The binder covered a patch on a CheY-like receiver domain, part of a cyanobacterial response regulator. This surface consisted mainly of a helix that ran from acidic side chains into hydrophobic ones, together with a neighboring proline-containing loop.

Target sequence: MALRRILLIEHDEEIREVLRICLRYLAGWDVVSFGSPQESLDAIVSERPDAILLDTFLLKADSLGFVQKILGQTLQSNALTQSVPILLITDKASWFTKEQLCSLGIQGAIAKPFDPVTLPSQIAQILGWHQES

Starting sequence of the 69-residue minibinder: NRRILHIYIAIMKRNGKNYEIYMYFGEDDIDLEFYEDGKLVKEIYADRSESSDAIPEFILYIADYIKNN

The two are predicted to dock like this:
Amino acid sequence: MALRRILLIEHDEEIREVLRICLRYLAGWDVVSFGSPQESLDAIVSERPDAILLDTFLLKADSLGFVQKILGQTLQSNALTQSVPILLITDKASWFTKEQLCSLGIQGAIAKPFDPVTLPSQIAQILGWHQES
Amino acid sequence: NRRILHIYIAIMKRNGKNYEIYMYFGEDDIDLEFYEDGKLVKEIYADRSESSDAIPEFILYIADYIKNN
């Protein structure tokens, strides 16, 4: 049985709990969660996640730049985390083109409010994960 | 009256039906409501300390309900 590990970054404590539960109970994935990207830096190395799910709760004028500056540069400065895929979960998912996401090294975006039933399958589809069971 | 700290709302369309999920996170409690085409199908009310049991029960119910309807 393949166990996936998701590093979840979501500032809202209640939404973070709902996301963790959806991923754990519907997909059987292990979730390590944090309220901010800065709090997650050591865990990216120590937990070796299979993917990062990043919530950009309220997009400001340069939200993609913020993601690239904070999370993307941190990941590239650490060789142990170099190929960890990043997905956004955001209420601004429709604002991003695939070209913009690709240029930032982001594999895709999931809209908020998310569908809790299909959330794990959406993540797996974007990342090309094939579940054994 | 209880104090509501956060409300999560999800609206989904599947198999020609509209589903709504409301999660009311109160200071001391949670209230989880699931609707199909405007009709309440399932509600779980619990102490906030029981959220680690109540929320998974609620989510699993919804997944099974949609699968079998």

All structures and outcomes described here were computational predictions, not experimental measurements.

The target helix presented E13, E14 and E17, followed by V18, I21, C22, Y25 and L26, while the loop region ran from P113 to V117. The binder met them with two strands and a helix. Its first strand carried H6, Y8 and M12, its second I21, M23 and F25, and its helix S51, I55, P56, I59, L60 and I62. Each mutant was compared with the parent sequence, meaning the best design up to that point, and every change refers to the binder.

The first mutant, F25->Q + R48->H + I62->M, was strongly disfavored by the calculation. In the parent sequence, F25 and the loop residue R48 both lay against the target's E14, with R48 also forming a salt bridge, while I62 rested on target V117. The mutant could not be placed reliably on the target. Losing an aromatic ring and a full positive charge around the same glutamate may have been costly, but the three changes could not be separated.

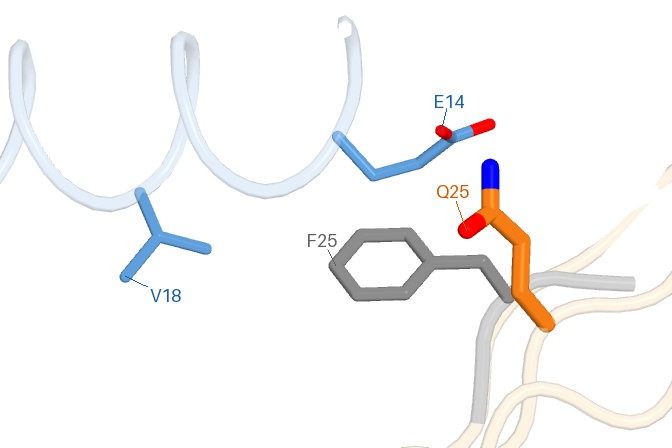
F25->Q near target E14 and V18, with the mutant laid onto the earlier pose, the old side chain in gray, the new one in orange and target residues in blue. Dashes in these pictures mark polar contacts in a single prediction; only those that persist from model to model count as bonds in the text.

For F25->H + I55->W + A63->W, the predicted effect was strongly negative. I55 had fitted against E17 and I21 of the target helix, and A63 had only grazed target L26 and V117. No dependable complex emerged. Two tryptophans on the binder's helix may have crowded the interface, although F25 was replaced at the same time.

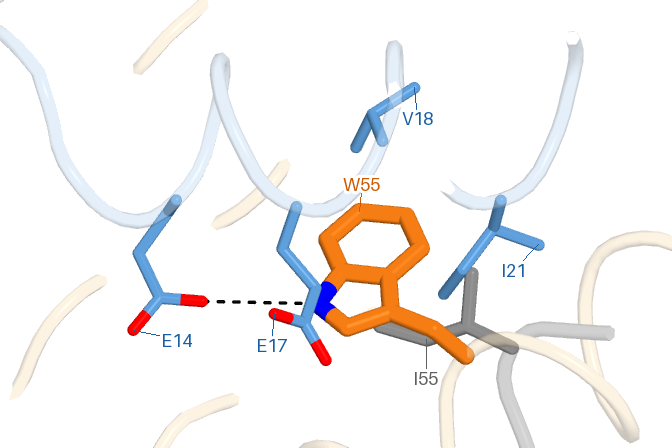
I55->W with target E14, E17, V18 and I21.

Y8->R + R14->K + F25->N was predicted to bind much more weakly. Y8 had covered the target's I15 and F114 and made a hydrogen bond to the F114 backbone, whereas R14 had been at the fringe, near target V117. The binding mode became uncertain. Replacing two aromatic residues with polar ones plausibly removed too much packing surface from the strands.

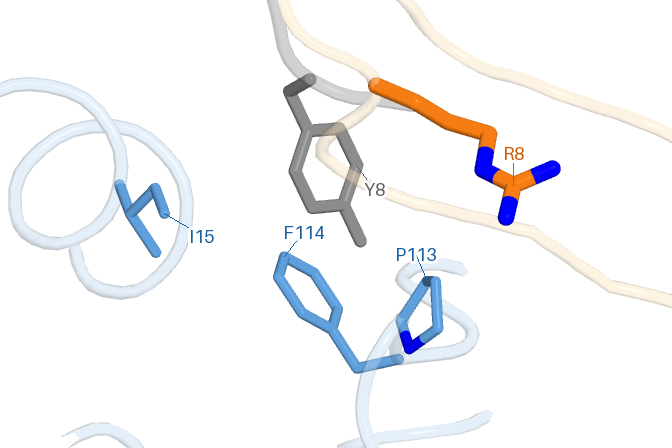
Y8->R with target I15, P113 and F114.

The calculation also heavily disfavored F25->L + S51->D + I55->Q, again without a trustworthy arrangement of the chains. S51 had been hydrogen-bonded to target E17, so an aspartate there would have faced a like charge, and glutamine at 55 would have brought a polar group toward target I21. All the mutants so far had lost F25, but always alongside other changes, which left its own importance unproven.

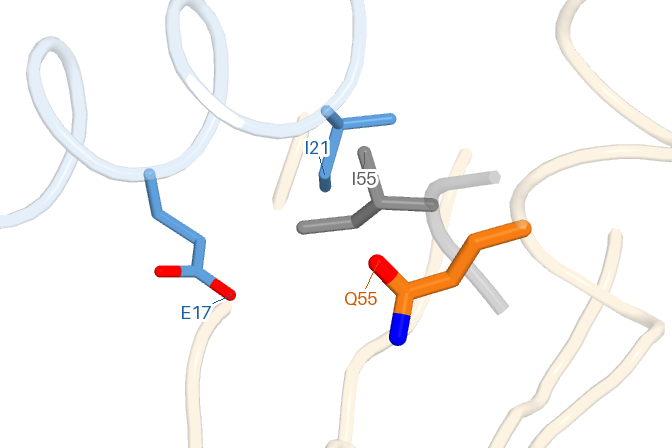
I55->Q with target E17 and I21.

A10->I had a negative predicted effect. The alanine, on the first strand, had only brushed target P113, F114 and P116. Isoleucine made fuller contact with P116, and the binder's R14 gained a salt bridge to target D115. However, binder I59 lost its contact with P116 and I62 lost V117. The larger side chain may have propped the target loop away from the binder's helix.

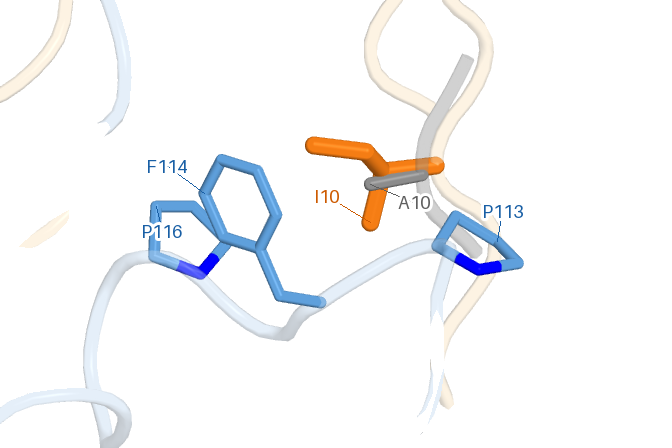
A10->I with target P113, F114 and P116.

I55->L was favored by the calculation and became the parent sequence. Leucine lay against the same target residues as isoleucine, E17 and I21, so the contacts alone did not explain the gain. Leucine branches farther from the backbone and is generally better suited to a helix, which may have allowed a more comfortable fit with the same hydrophobic bulk.

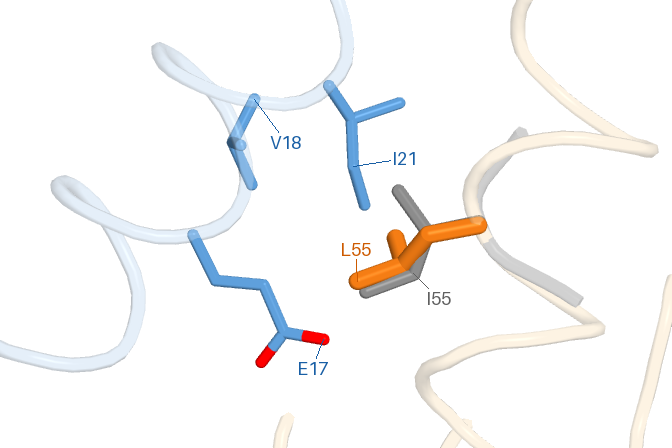
I55->L with target E17, V18 and I21.

With H6->W + P56->D + L60->V, predicted binding was far weaker. H6 had made a hydrogen bond to target D12 and touched I15. P56 had sat against target I21 and Y25, and L60 against Y25. The mutant had no well-defined position on the target. Possible causes included the bulk of tryptophan, an added negative charge near an acidic helix, and reduced coverage of Y25.

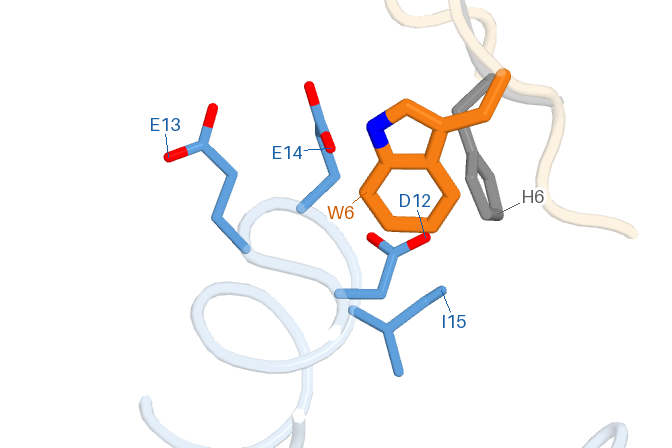
H6->W near target D12, E13, E14 and I15, with the mutant laid onto the earlier pose.

The predicted effect of P56->K was positive, and the change was carried forward. Lysine kept the contact with target Y25 but gave up the one with I21. Nearby, the binder's S52 gained a hydrogen bond to target E17, and L55 now reached V18. Removing a proline may have let the binder's helix settle more closely against the target's. Lysine's long aliphatic stem could lie on the tyrosine ring, and no salt bridge from its charged tip was seen.

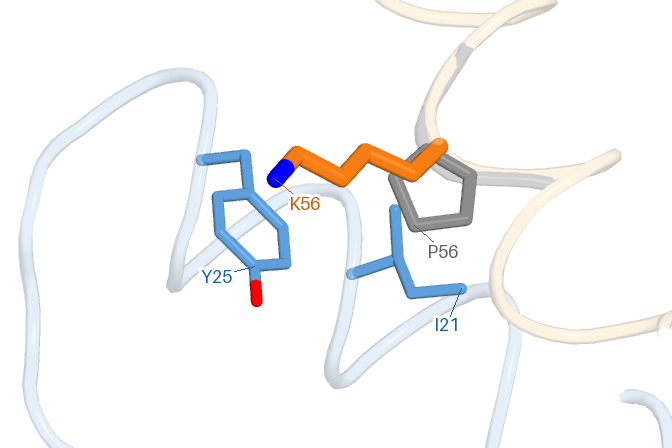
P56->K with target I21 and Y25.

Y8->Q left predicted binding about the same and was not kept. Tyrosine had contacted target I15, P113 and F114, including the backbone hydrogen bond, while glutamine only skimmed F114 and D115. The binder shifted on the target, and its H6 and M12 lost their contacts. In exchange, binder L5 met I15, I9 met D115, and S51 made a hydrogen bond to E17. These replacements probably offset the losses, so the unchanged result concealed a different arrangement.

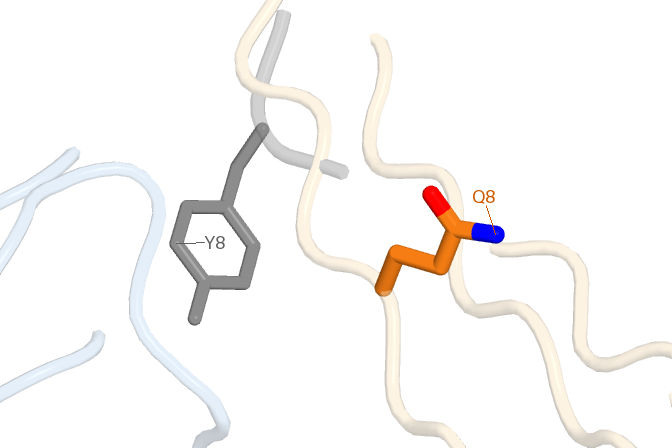
Y8->Q, with the old binder laid onto the new pose and no target residue close enough to be drawn.

M12->I was neutral in the calculation, and methionine stayed. Both side chains rested against target D115, suggesting that this spot on the first strand could use either a flexible or a branched nonpolar residue.

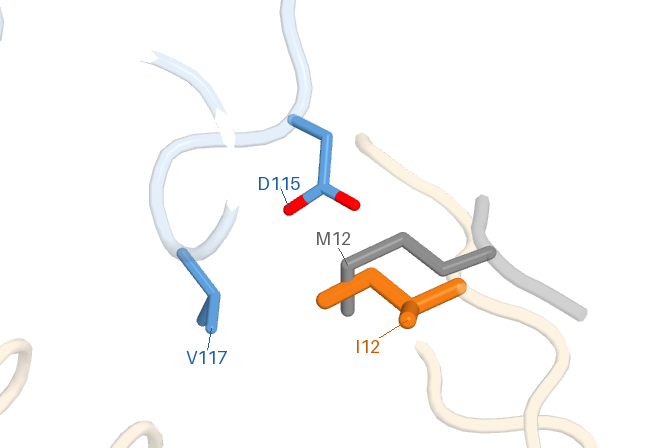
M12->I with target D115 and V117.

A10->V + R14->H + S51->R was predicted to bind more tightly, and all three changes entered the parent sequence. S51 had no consistent partner at this stage, but arginine formed salt bridges with target E13, E14 and E17. H14 made a hydrogen bond to target D115 in place of the salt bridge that R14 had by then acquired. V10 touched the target loop only lightly, much like alanine and less than the earlier isoleucine. Meanwhile binder R48 lost its salt bridge to E14, H6 lost I15, and I62 lost V117. A positive charge among the glutamates was the most plausible source of the gain, though no mutant tested it alone.

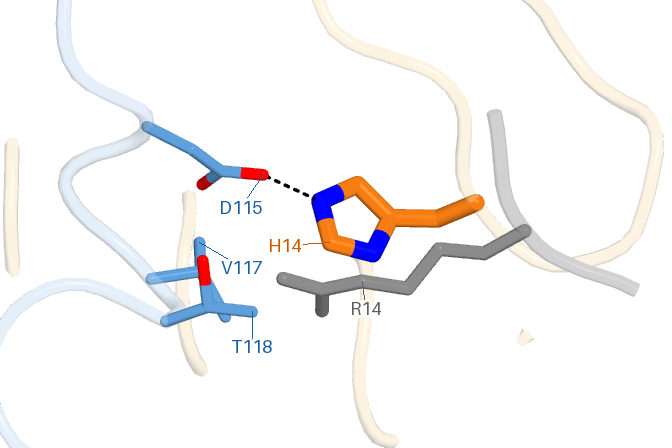
R14->H with target D115, V117 and T118.

R3->K made no appreciable difference to the prediction and was not adopted. Neither residue at this loop position had a lasting contact with the target, and the positive charge was preserved.

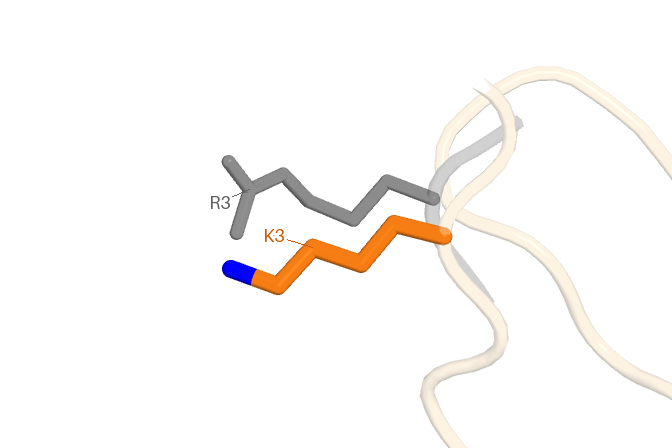
R3->K, with no target residue close enough to be drawn.

The calculation was similarly indifferent to E27->K, which was also set aside. This loop residue had no regular target partner before or after the charge reversal. Extra positive charge thus seemed of little use when it did not reach the target's acidic groups.

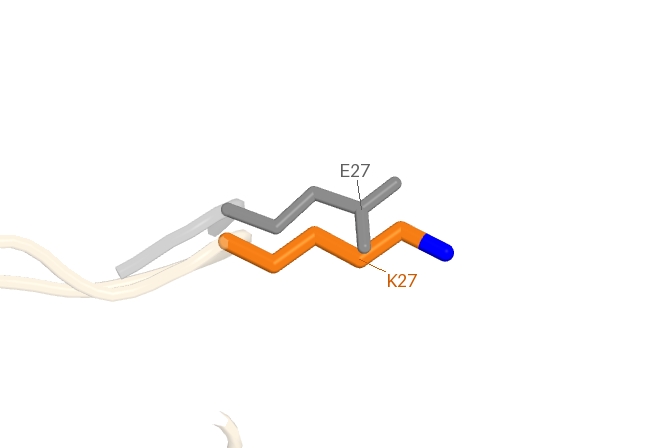
E27->K, with no target residue close enough to be drawn.

For M23->F, the predicted effect was negligible, and the parent sequence was retained. Both residues lay against target V18 from the second strand, and binder H6 regained its contact with I15. The site apparently had room for a ring but offered no reward for it.

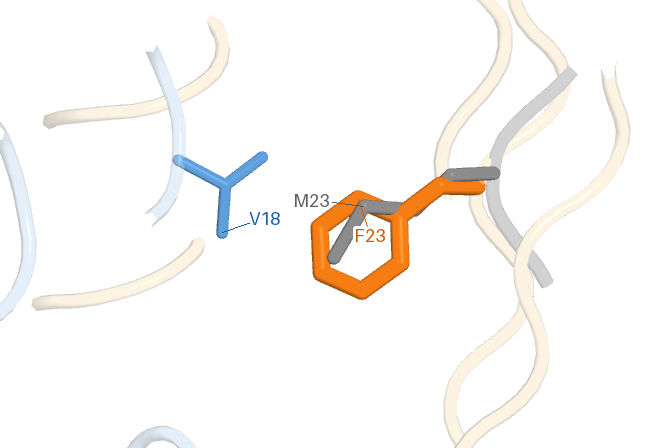
M23->F with target V18.

M12->Y + H14->N + S52->D was disfavored by the calculation. Tyrosine still rested on target D115, but asparagine lost the hydrogen bond that H14 had made to it. S52 had been hydrogen-bonded to target E17, partly through a backbone interaction, whereas aspartate placed a negative charge next to that glutamate. New contacts from binder V10 to F114 and from I62 to V117 did not compensate. Repulsion and lost hydrogen bonds were likely causes, although their shares were unknown.

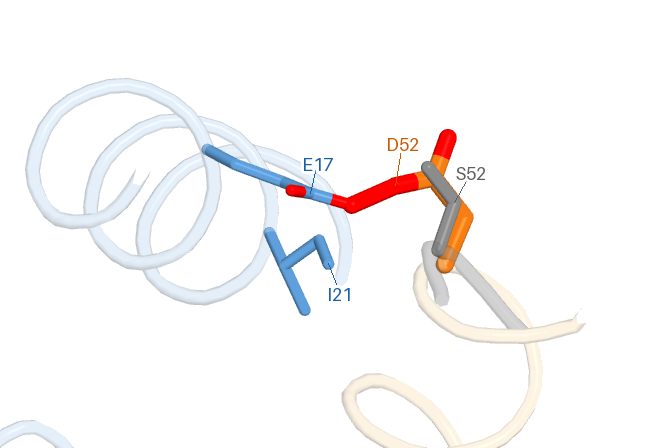
S52->D with target E17 and I21.

H6->S left the prediction essentially unchanged, and histidine was kept. Serine lost the hydrogen bond to target D12 and found no other stable partner. That bond therefore appeared to contribute little, perhaps because water could satisfy these groups about as well.

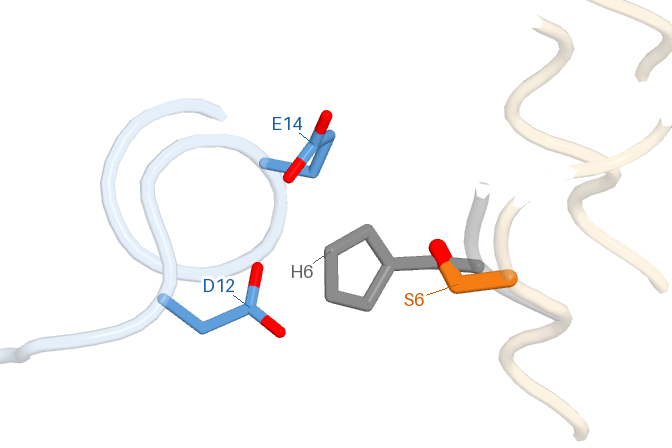
H6->S with target D12 and E14.

The best design overall carried A10->V + R14->H + S51->R + I55->L + P56->K. It was predicted to bind much more tightly than the starting design, with a confidently modelled interface.

Final sequence: NRRILHIYIVIMKHNGKNYEIYMYFGEDDIDLEFYEDGKLVKEIYADRSERSDALKEFILYIADYIKNN

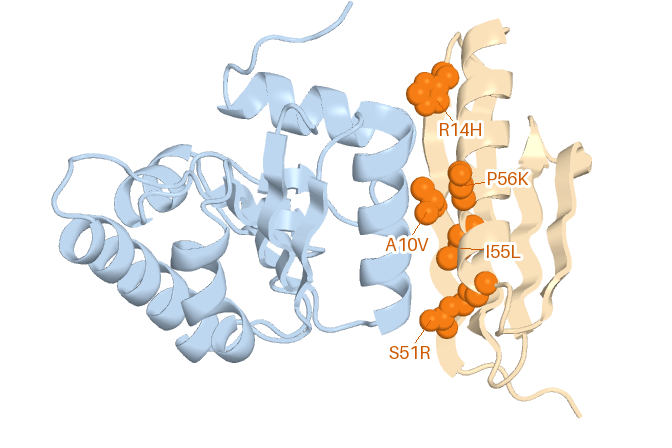
The whole final complex, with the target in pale blue, the binder in pale orange and the side chains that differ from the start as orange spheres.

Taken together, the predictions favored a binder helix that matched both parts of the target helix. At the acidic end, this meant arginine at binder position 51 facing E13, E14 and E17, and a neutral hydrogen-bonding residue at 52 beside E17. Along the hydrophobic stretch, it meant leucine at 55 against V18 and I21, lysine in place of proline at 56 against Y25, and the untested I59 covering I21, C22 and L26. Only the changes at 55 and 56 were shown to help individually.

On the strands, the favored design kept F25 on the target's E14, a hydrophobic residue at 23 on V18, binder I21 on P116, and Y8 on I15. A nonpolar residue at 12 and a hydrogen-bond donor at 14 met target D115. Binder positions 3, 6 and 27 tolerated the changes tried singly, as did position 8, though with a shift in pose. The predictions argued against isoleucine at 10. Less certainly, because the evidence came from combined changes, they also argued against aspartate at 51, 52 or 56, tryptophan or glutamine at 55, and replacing F25.